# Replacing side chains in a minibinder against an SDR family oxidoreductase

The target is an SDR family oxidoreductase from Pseudomonadota.

Target sequence: MAQTQTTDPEVALIVGAGPGISASCARLFSAEGMKVAVAARTPDKPTIRQLEQSLGVTSYACDAANPADVDALFDAVAADLGSPRLVVHNIDGRMADIFRKGVTEADPELVRQVLMNSAYSAFLVSRQAAARMLGKL

Starting binder sequence: SLPARIFAYAAALADDDDDVATKEVRSGDTTLRFEKRRRDGGRLDLVTVYLNGRPIAIFIMPAR

The predicted pose of the binder on its target:
Amino acid sequence: MAQTQTTDPEVALIVGAGPGISASCARLFSAEGMKVAVAARTPDKPTIRQLEQSLGVTSYACDAANPADVDALFDAVAADLGSPRLVVHNIDGRMADIFRKGVTEADPELVRQVLMNSAYSAFLVSRQAAARMLGKL
Amino acid sequence: SLPARIFAYAAALADDDDDVATKEVRSGDTTLRFEKRRRDGGRLDLVTVYLNGRPIAIFIMPAR
């Protein structure tokens, strides 16, 4: 349980956690005094373990392209830490890599996966975040 | 660092009263573009971040 303060710390949720932007956001939000949740498909990877050890972030497994996983993620974060004041959805970085290979060489299934992990996941995460922030959930 | 500045720019756009606001920042070969859209009757802000034209993150927060 977090130590009681004059105001309860606000919660930030970072979906699609990994190295780079996600890790830096976690460090920034922690430095601002927020409780930080990070979600990734495989949260046992070294980057997330480092964030847990150094910043005390709470990690969650979530396939952000799966509606039930996203619903469960928001439920768990709300119960464990409180409803997020800020939600960040990191878009799959492989989007640019897919189109670098030329259209005739791109793997159609990989393209489908990247679109699901960028556009569809952004919809699912935004839908949950918005519904809760607007008091509809 | 660049990720730290990304958050600062997104937060600054969320404080803007307009329904749509943009900011572009260039450093060397890197261009960041921030696009805020105020949604749901002014109650939500979505800030999309583009790196060299590619969307890389969406920030979702209650509007001020």
């Amino acid at each position: 349980m977090a130590q009681t303060q004059t105001t309860d710390p606000e919660v930030a949720l970072i979906v699609g956690a990994g190295p780079g932007i996600s890790a830096s956001c976690a460090r920034l939000f922690s430095a601002e005094g927020m409780k930080v949740a990070v979600a990734a498909r495989t949260p046992d990877k070294p980057t997330i373990r480092q964030l847990e050890q150094s910043l005390g972030v709470t990690s969650y497994a979530c396939d952000a392209a799966n509606p039930a996983d996203v619903d469960a993620l928001f439920d768990a974060v709300a119960a464990d830490l409180g409803s997020p004041r800020l939600v960040v959805h990191n878009i799959d970085g492989r989007m640019a890599d897919i189109f670098r290979k030329g259209v005739t060489e791109a793997d159609p299934e990989l393209v489908r996966q990247v679109l699901m992990n960028s556009a569809y996941s952004a919809f699912l995460v935004s839908r949950q975040a918005a519904a809760r922030m607007l008091g509809k959930l | 660092s660049l990720p730290a500045r990304i958050f600062a720019y997104a937060a600054a756009l969320a404080d803007d009263d307009d329904d749509v606001a943009t900011k572009e920042v260039r450093s060397g070969d890197t261009t960041l573009r921030f696009e805020k859209r105020r949604r749901d009757g002014g109650r939500l802000d979505l800030v999309t971040v583009y790196l060299n034209g590619r969307p890389i993150a969406i920030f979702i927060m209650p509007a001020r």

All structures and effects on binding described here come from a computational model, and none is measured.

## 1. What does Phe59Leu do to the starting binder?

Prediction: The mutant ranks about level with the starting design, which remains the current lead. Phe59, on the binder's fourth strand, rests against target Cys25 and Val88, while leucine meets target Leu86 instead. One hydrophobic contact seems to stand in for another.

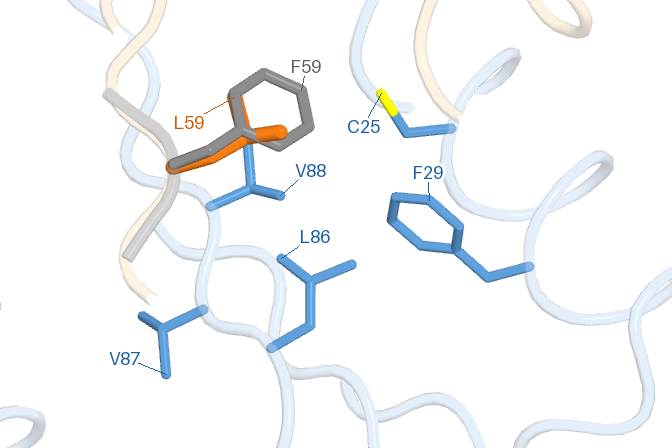
Phe59Leu, with the old side chain in gray, the new one in orange and target residues, including Cys25, Leu86 and Val88, in blue. Each close-up shows one of several predicted models, with close polar atoms joined by dashes; the discussion ignores those that don't recur across predictions.

## 2. How do Arg43Lys and Pro62Ala fare together?

Prediction: The ranking hardly moves, and neither is kept. Lysine retains the arginine's contact with target Leu134. Alanine keeps target Met133 and, having the amide hydrogen that proline lacks, can pair its backbone with target Arg85. Lost packing against target Arg85 and Ile91 may offset that gain.

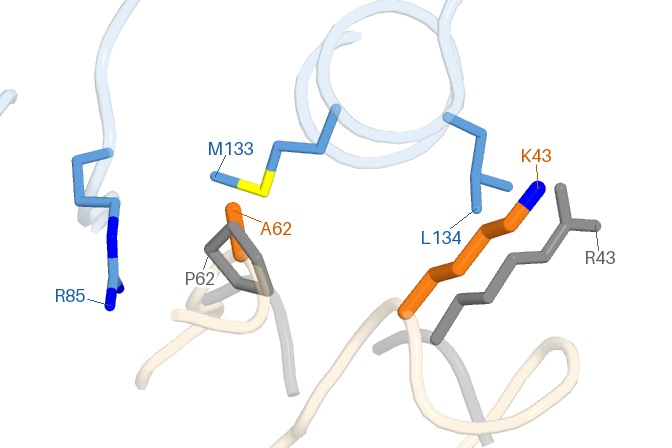
Arg43Lys and Pro62Ala beside target Arg85, Met133 and Leu134.

## 3. What happens with Leu44Lys and Ile60Arg?

Prediction: This mutant ranks lower than the current lead and is dropped. Binder Leu44, on the third strand, covers target Ala130, Met133 and Leu134, while binder Ile60 lies against target Val87, Ser126, Ala129 and Met133. The mutant cannot be placed reliably, but charged side chains probably suit this largely nonpolar surface poorly.

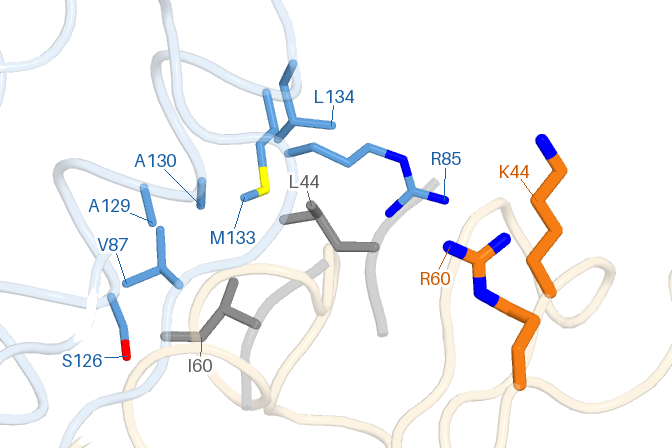
Leu44Lys and Ile60Arg laid onto the earlier design's pose, near target Val87, Ala130, Met133 and Leu134.

## 4. Where does Arg54Phe rank?

Prediction: It ranks higher and becomes the current lead. Arg54, on the binder's fourth strand, touches only target Ala96, whereas phenylalanine also reaches Met95 and Phe99. The aromatic ring likely covers this hydrophobic stretch of target helix better than a flexible, charged side chain does.

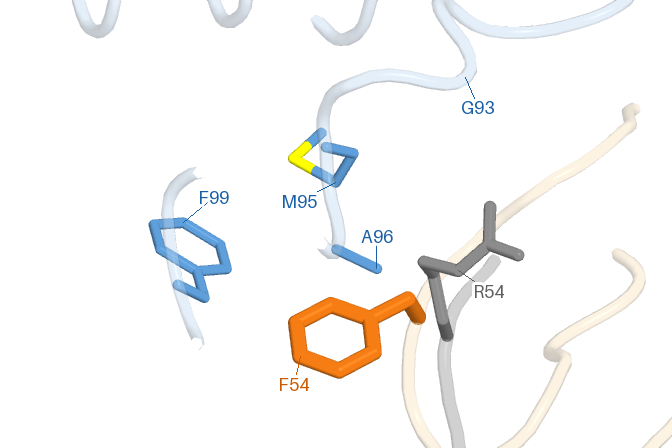
Arg54Phe with target Met95, Ala96 and Phe99.

## 5. What comes of Ile60Ala with Pro62Gln?

Prediction: The result is a poorer predicted binder, so the current lead stands. The new contacts are uncertain because no dependable complex emerges. Alanine is probably too short to fill isoleucine's place among target Val87, Ala129 and Met133, though the glutamine may also contribute.

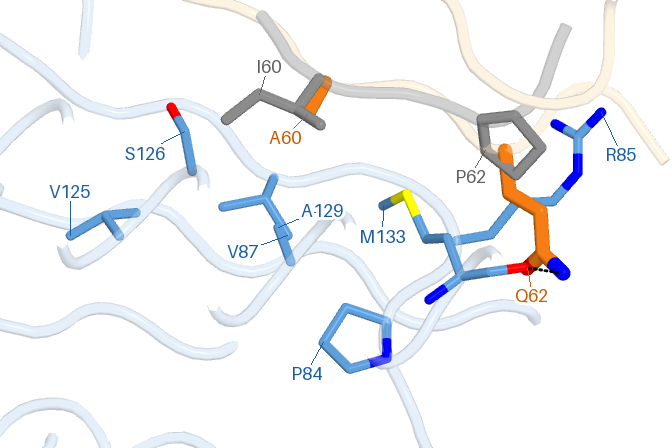
Ile60Ala and Pro62Gln near target Arg85, Val87, Ala129 and Met133.

## 6. How does Pro55Glu plus Pro62Met compare?

Prediction: It scores about the same as the current lead and is set aside. Binder Pro55 sits against target Ile91, but glutamate only grazes Ile91 and Ala122, and binder Ile58 loses its Ile91 contact too. Methionine preserves the packing with target Arg85 and Met133 and adds backbone hydrogen bonding to Arg85, perhaps balancing those losses.

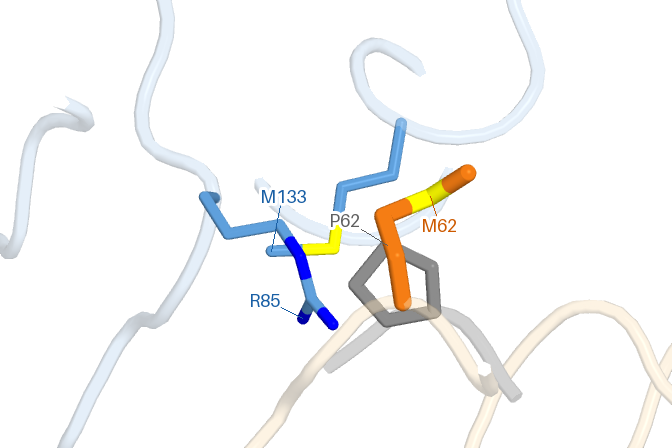
Pro62Met beside target Arg85 and Met133.

## 7. What is the effect of Phe7His and Ile56Val?

Prediction: There is no clear change in rank, and the pair is not kept. On the binder's first helix, histidine touches target Leu28 where phenylalanine touches Phe29. On the fourth strand, valine preserves both the contact with target Ile21 and the backbone hydrogen bond to Ile91, consistent with a conservative replacement.

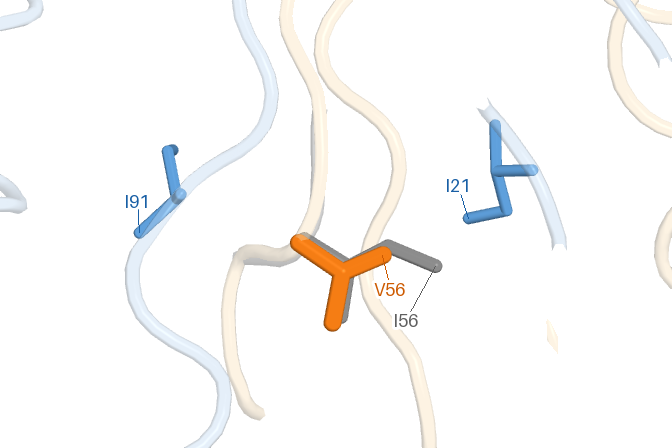
Ile56Val with target Ile21 and Ile91.

## 8. How do Leu44His and Ile58Phe score?

Prediction: They score far below the current lead and are discarded. Binder Ile58 normally pairs its backbone with target His89 and leans on Ile91, but the mutant has no trustworthy pose. Histidine may be too polar for the target's Met133 and Leu134 patch, or phenylalanine may crowd the strand pairing.

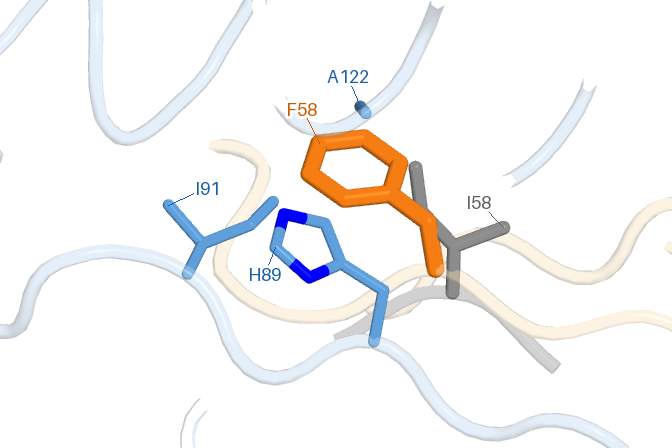
Ile58Phe laid onto the earlier design's pose, with target His89, Ile91 and Ala122.

## 9. What do Pro3Val and Ile58Leu change?

Prediction: The mutant roughly ties with the current lead, which stays. In the binder's helix, valine keeps proline's contact with target Ser24 but not Ile21, which binder Ile56 also stops touching. Leucine holds the backbone bond to target His89 while losing the packing against Ile91. These side-chain contacts appear to allow some latitude.

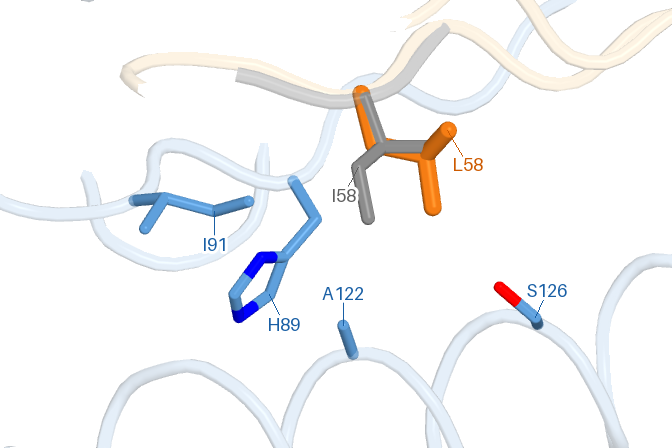
Ile58Leu among target His89, Ile91, Ala122 and Ser126.

## 10. What happens when Phe7Trp accompanies Ile56Val?

Prediction: This is a far better predicted binder, and both replacements enter the current lead. Tryptophan spans target Leu28, Phe29 and Leu86, where phenylalanine in the previous lead reaches only Phe29. Valine keeps its backbone bond to target Ile91 but loses Ile21. Mutant 7 carries the same valine without a gain, which points to tryptophan, presumably because its broad ring fills this hydrophobic site more fully.

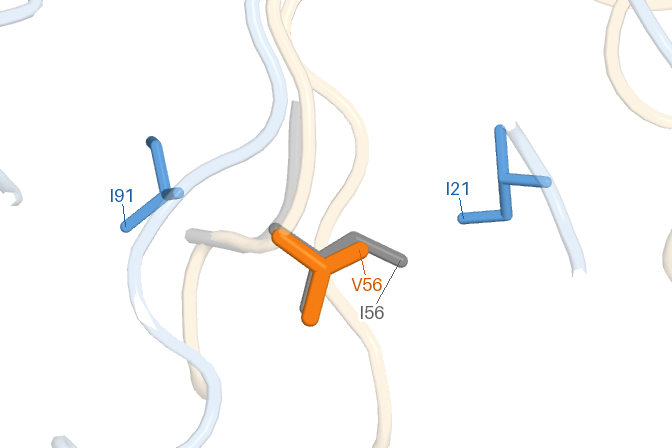
Ile56Val beside target Ile21 and Ile91.

## 11. Where do Ile60Asp and Pro62His land?

Prediction: They rank far lower, and neither is adopted. The model finds no convincing placement for this mutant. Aspartate would put a charge where isoleucine meets target Val87, Ala129 and Met133, a plausible penalty, although the histidine's share cannot be separated.

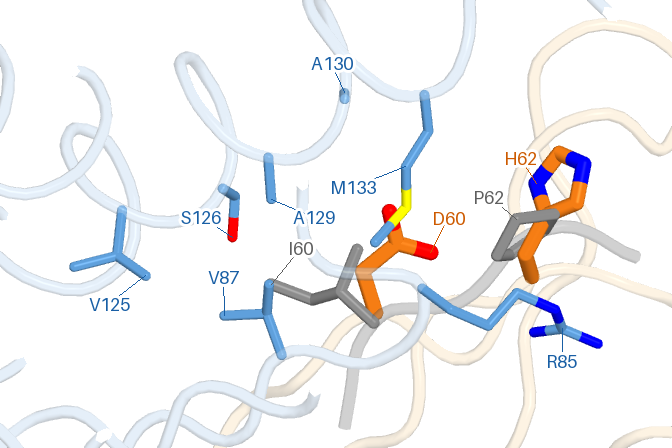
Ile60Asp and Pro62His laid onto the earlier design's pose, near target Arg85, Val87, Ala129 and Met133.

## 12. How does Ile60Trp with Pro62Trp fare?

Prediction: It is a much poorer predicted binder than the current lead and is dropped. Binder Trp60 keeps the backbone bond to target Val87, hydrogen-bonds to Ser126 and reaches Ala130, but stops packing against Val87. Binder Trp62 still meets target Arg85 and Met133, while binder Ile58 shifts from target Ile91 to His89. The extra bulk may strain the strand, though the contacts alone do not explain so large a fall.

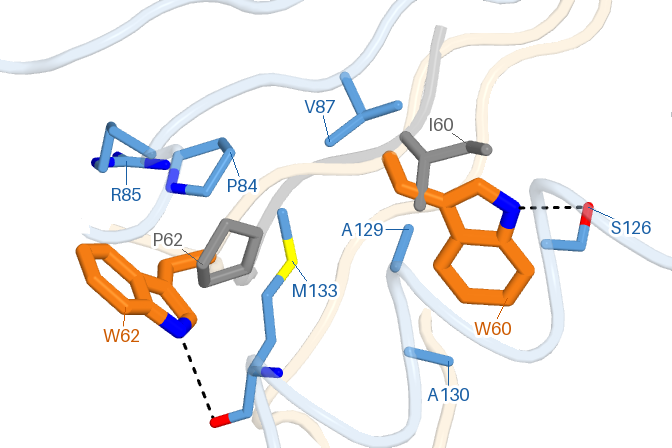
Ile60Trp and Pro62Trp with target Arg85, Val87, Ser126 and Met133.

## 13. What follows from Ala11Arg and Pro62Glu?

Prediction: The mutant scores above the current lead and takes its place. Ala11, in the binder's helix, has no stable contact, whereas arginine forms a salt bridge with target Glu32. Binder Glu62 retains proline's packing and adds a salt bridge and backbone pairing with target Arg85. Hydrogen bonds also appear from binder Trp7 to target Glu32 and from binder Arg43 to the backbone of target Leu134. Complementary charges probably help, but neither replacement is tested alone.

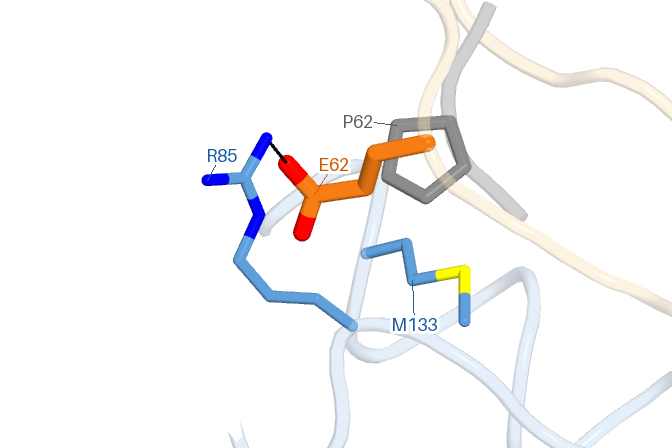
Pro62Glu beside target Arg85 and Met133.

## 14. How do Arg11Glu and Met61Trp compare?

Prediction: Together they rank far lower, leaving the current lead in place. Glutamate loses the salt bridge to target Glu32, whose charge it now shares. Binder Trp7 also loses its bond to Glu32, and binder Ile60 its packing against target Val87. Tryptophan at 61 touches target Leu86 as methionine does. The charge reversal, the added bulk or both could be responsible.

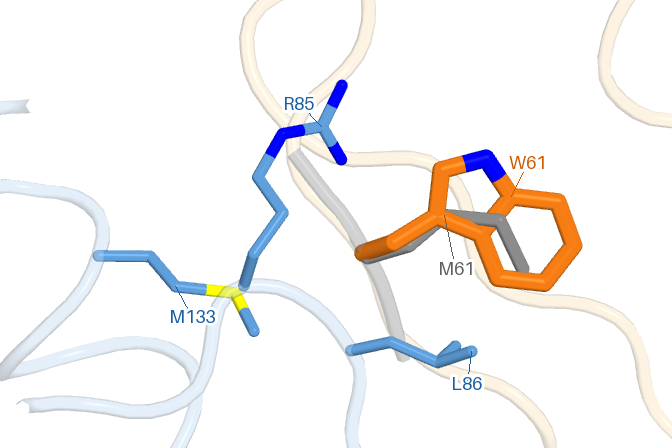
Met61Trp near target Arg85, Leu86 and Met133.

## 15. What does Trp7Leu do?

Prediction: This single replacement scores far below the current lead and is rejected. Leucine still touches target Leu28 and Phe29, but it misses Leu86 and has no ring nitrogen to hydrogen-bond with Glu32. Hydrophobicity alone seems insufficient to match tryptophan here.

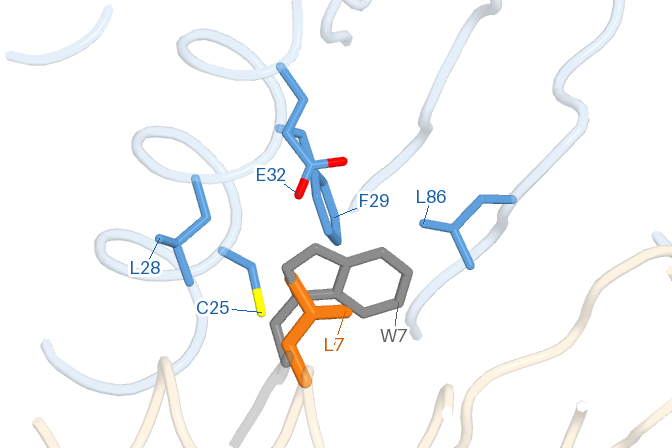
Trp7Leu with target Leu28, Phe29, Glu32 and Leu86.

## 16. Where does Asp16Ser plus Leu46Phe rank?

Prediction: It ranks higher, and both replacements are carried forward. Neither aspartate nor serine at binder loop position 16 makes a lasting target contact. On the third strand, phenylalanine brushes target Ser126 and Ala130, where leucine has no steady partner. The ring may extend the packed surface, but such light contact leaves the gain largely unexplained.

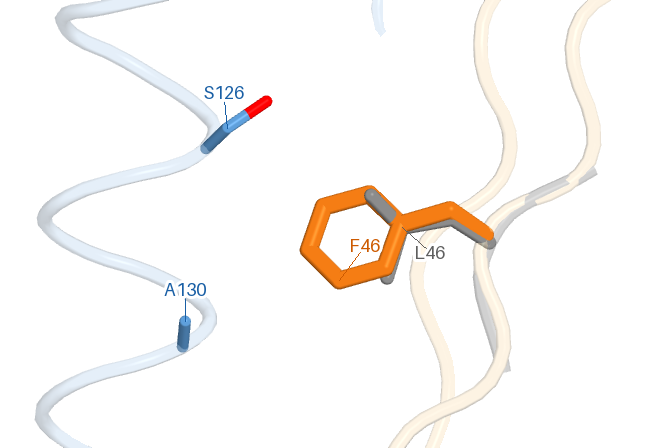
Leu46Phe near target Ser126 and Ala130.

## 17. What is the effect of Pro3Ala and Leu44Val?

Prediction: The rank is essentially unchanged, and so is the current lead. Alanine settles against target Ser24, which proline only skims, and valine keeps leucine's contacts with target Ala130, Met133 and Leu134. Other contacts come and go, but a smaller hydrophobic residue appears adequate at binder position 44.

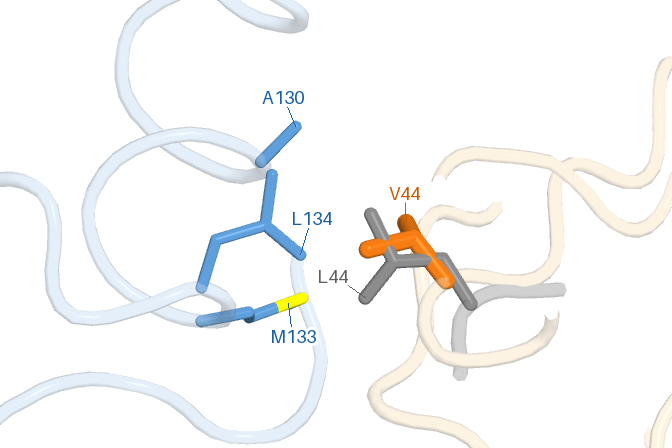
Leu44Val with target Ala130, Met133 and Leu134.

## 18. How do Val56Ile and Ala63Arg score?

Prediction: They score on a par with the current lead and are not retained. Isoleucine regains target Ile21 and keeps the backbone bond to Ile91. In the binder's tail, Arg63 grazes target Arg85, where alanine has no steady contact, and binder Arg64 also comes to rest against Arg85. These additions seem to matter little.

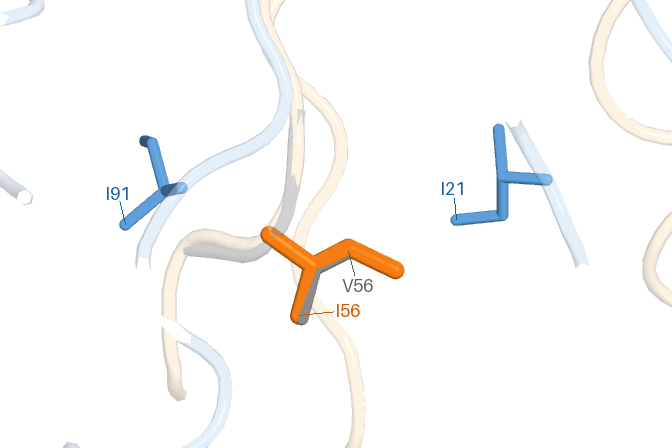
Val56Ile beside target Ile21 and Ile91.

## 19. What happens with Ile6Phe and Phe59Tyr?

Prediction: The mutant is a far poorer predicted binder and is not kept. Binder position 6 still touches target Ile21, and position 59 still meets target Cys25 and Val88, so the contacts do not account for the drop. A crowded ring at 6 or a buried hydroxyl at 59 is a possible cause.

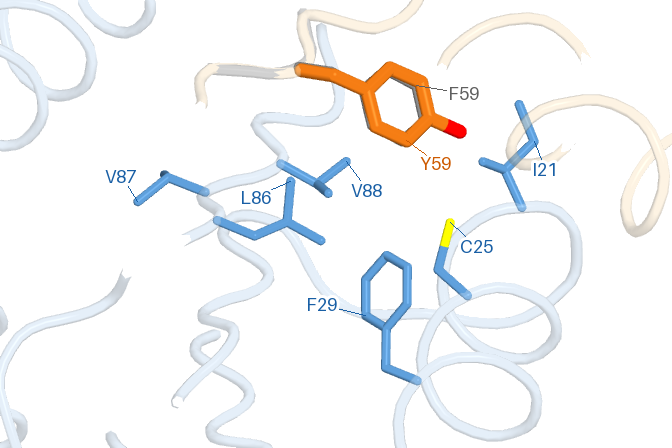
Phe59Tyr among target Ile21, Cys25, Phe29 and Val88.

## What does this target want from a binder?

The best design is mutant 16, which ranks far higher than the start and has a confidently predicted interface. It carries Phe7Trp, Ala11Arg, Asp16Ser, Leu46Phe, Arg54Phe, Ile56Val and Pro62Glu.

Final binder sequence: SLPARIWAYARALADSDDDVATKEVRSGDTTLRFEKRRRDGGRLDFVTVYLNGFPVAIFIMEAR

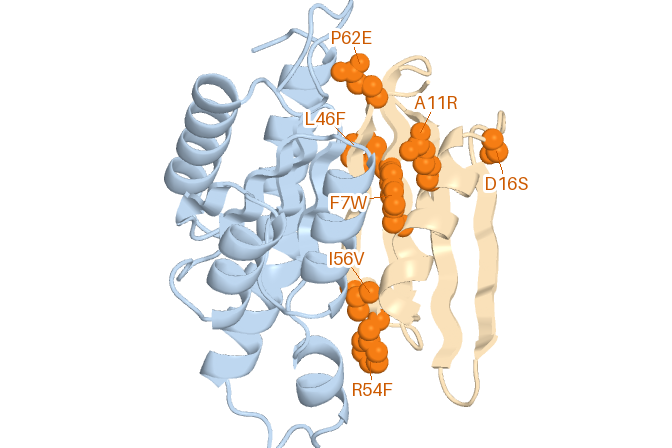
The final complex, with the target in pale blue, the binder in pale orange and side chains that differ from the start as orange spheres.

The predictions favor a binder strand that pairs along the target's own, with the backbones of binder residues 56, 58, 60 and 62 bonded to target Ile91, His89, Val87 and Arg85. Around this pairing, the clearest gains are aromatic. Binder Trp7 covers target Leu28, Phe29 and Leu86 and bonds to Glu32, while binder Phe54 lies against target Met95, Ala96 and Phe99.

Medium-sized hydrophobic side chains suit the binder's central contacts: leucine or valine at 44, valine or isoleucine at 56, isoleucine or leucine at 58, and isoleucine at 60. Position 59 accepts phenylalanine or leucine. At the rim, the predictions favor binder Arg11 and Glu62 together, facing target Glu32 and Arg85. Binder Ser16 and Phe46 also help as a pair, for less evident reasons.

The predictions argue most directly against swapping binder Trp7 for leucine. The other warnings come from paired replacements and are less certain individually: polar or charged residues at 44, a tiny, charged or very large residue at 60, a negative charge at 11, new aromatic bulk at 6, 58 or 61, and tyrosine at 59.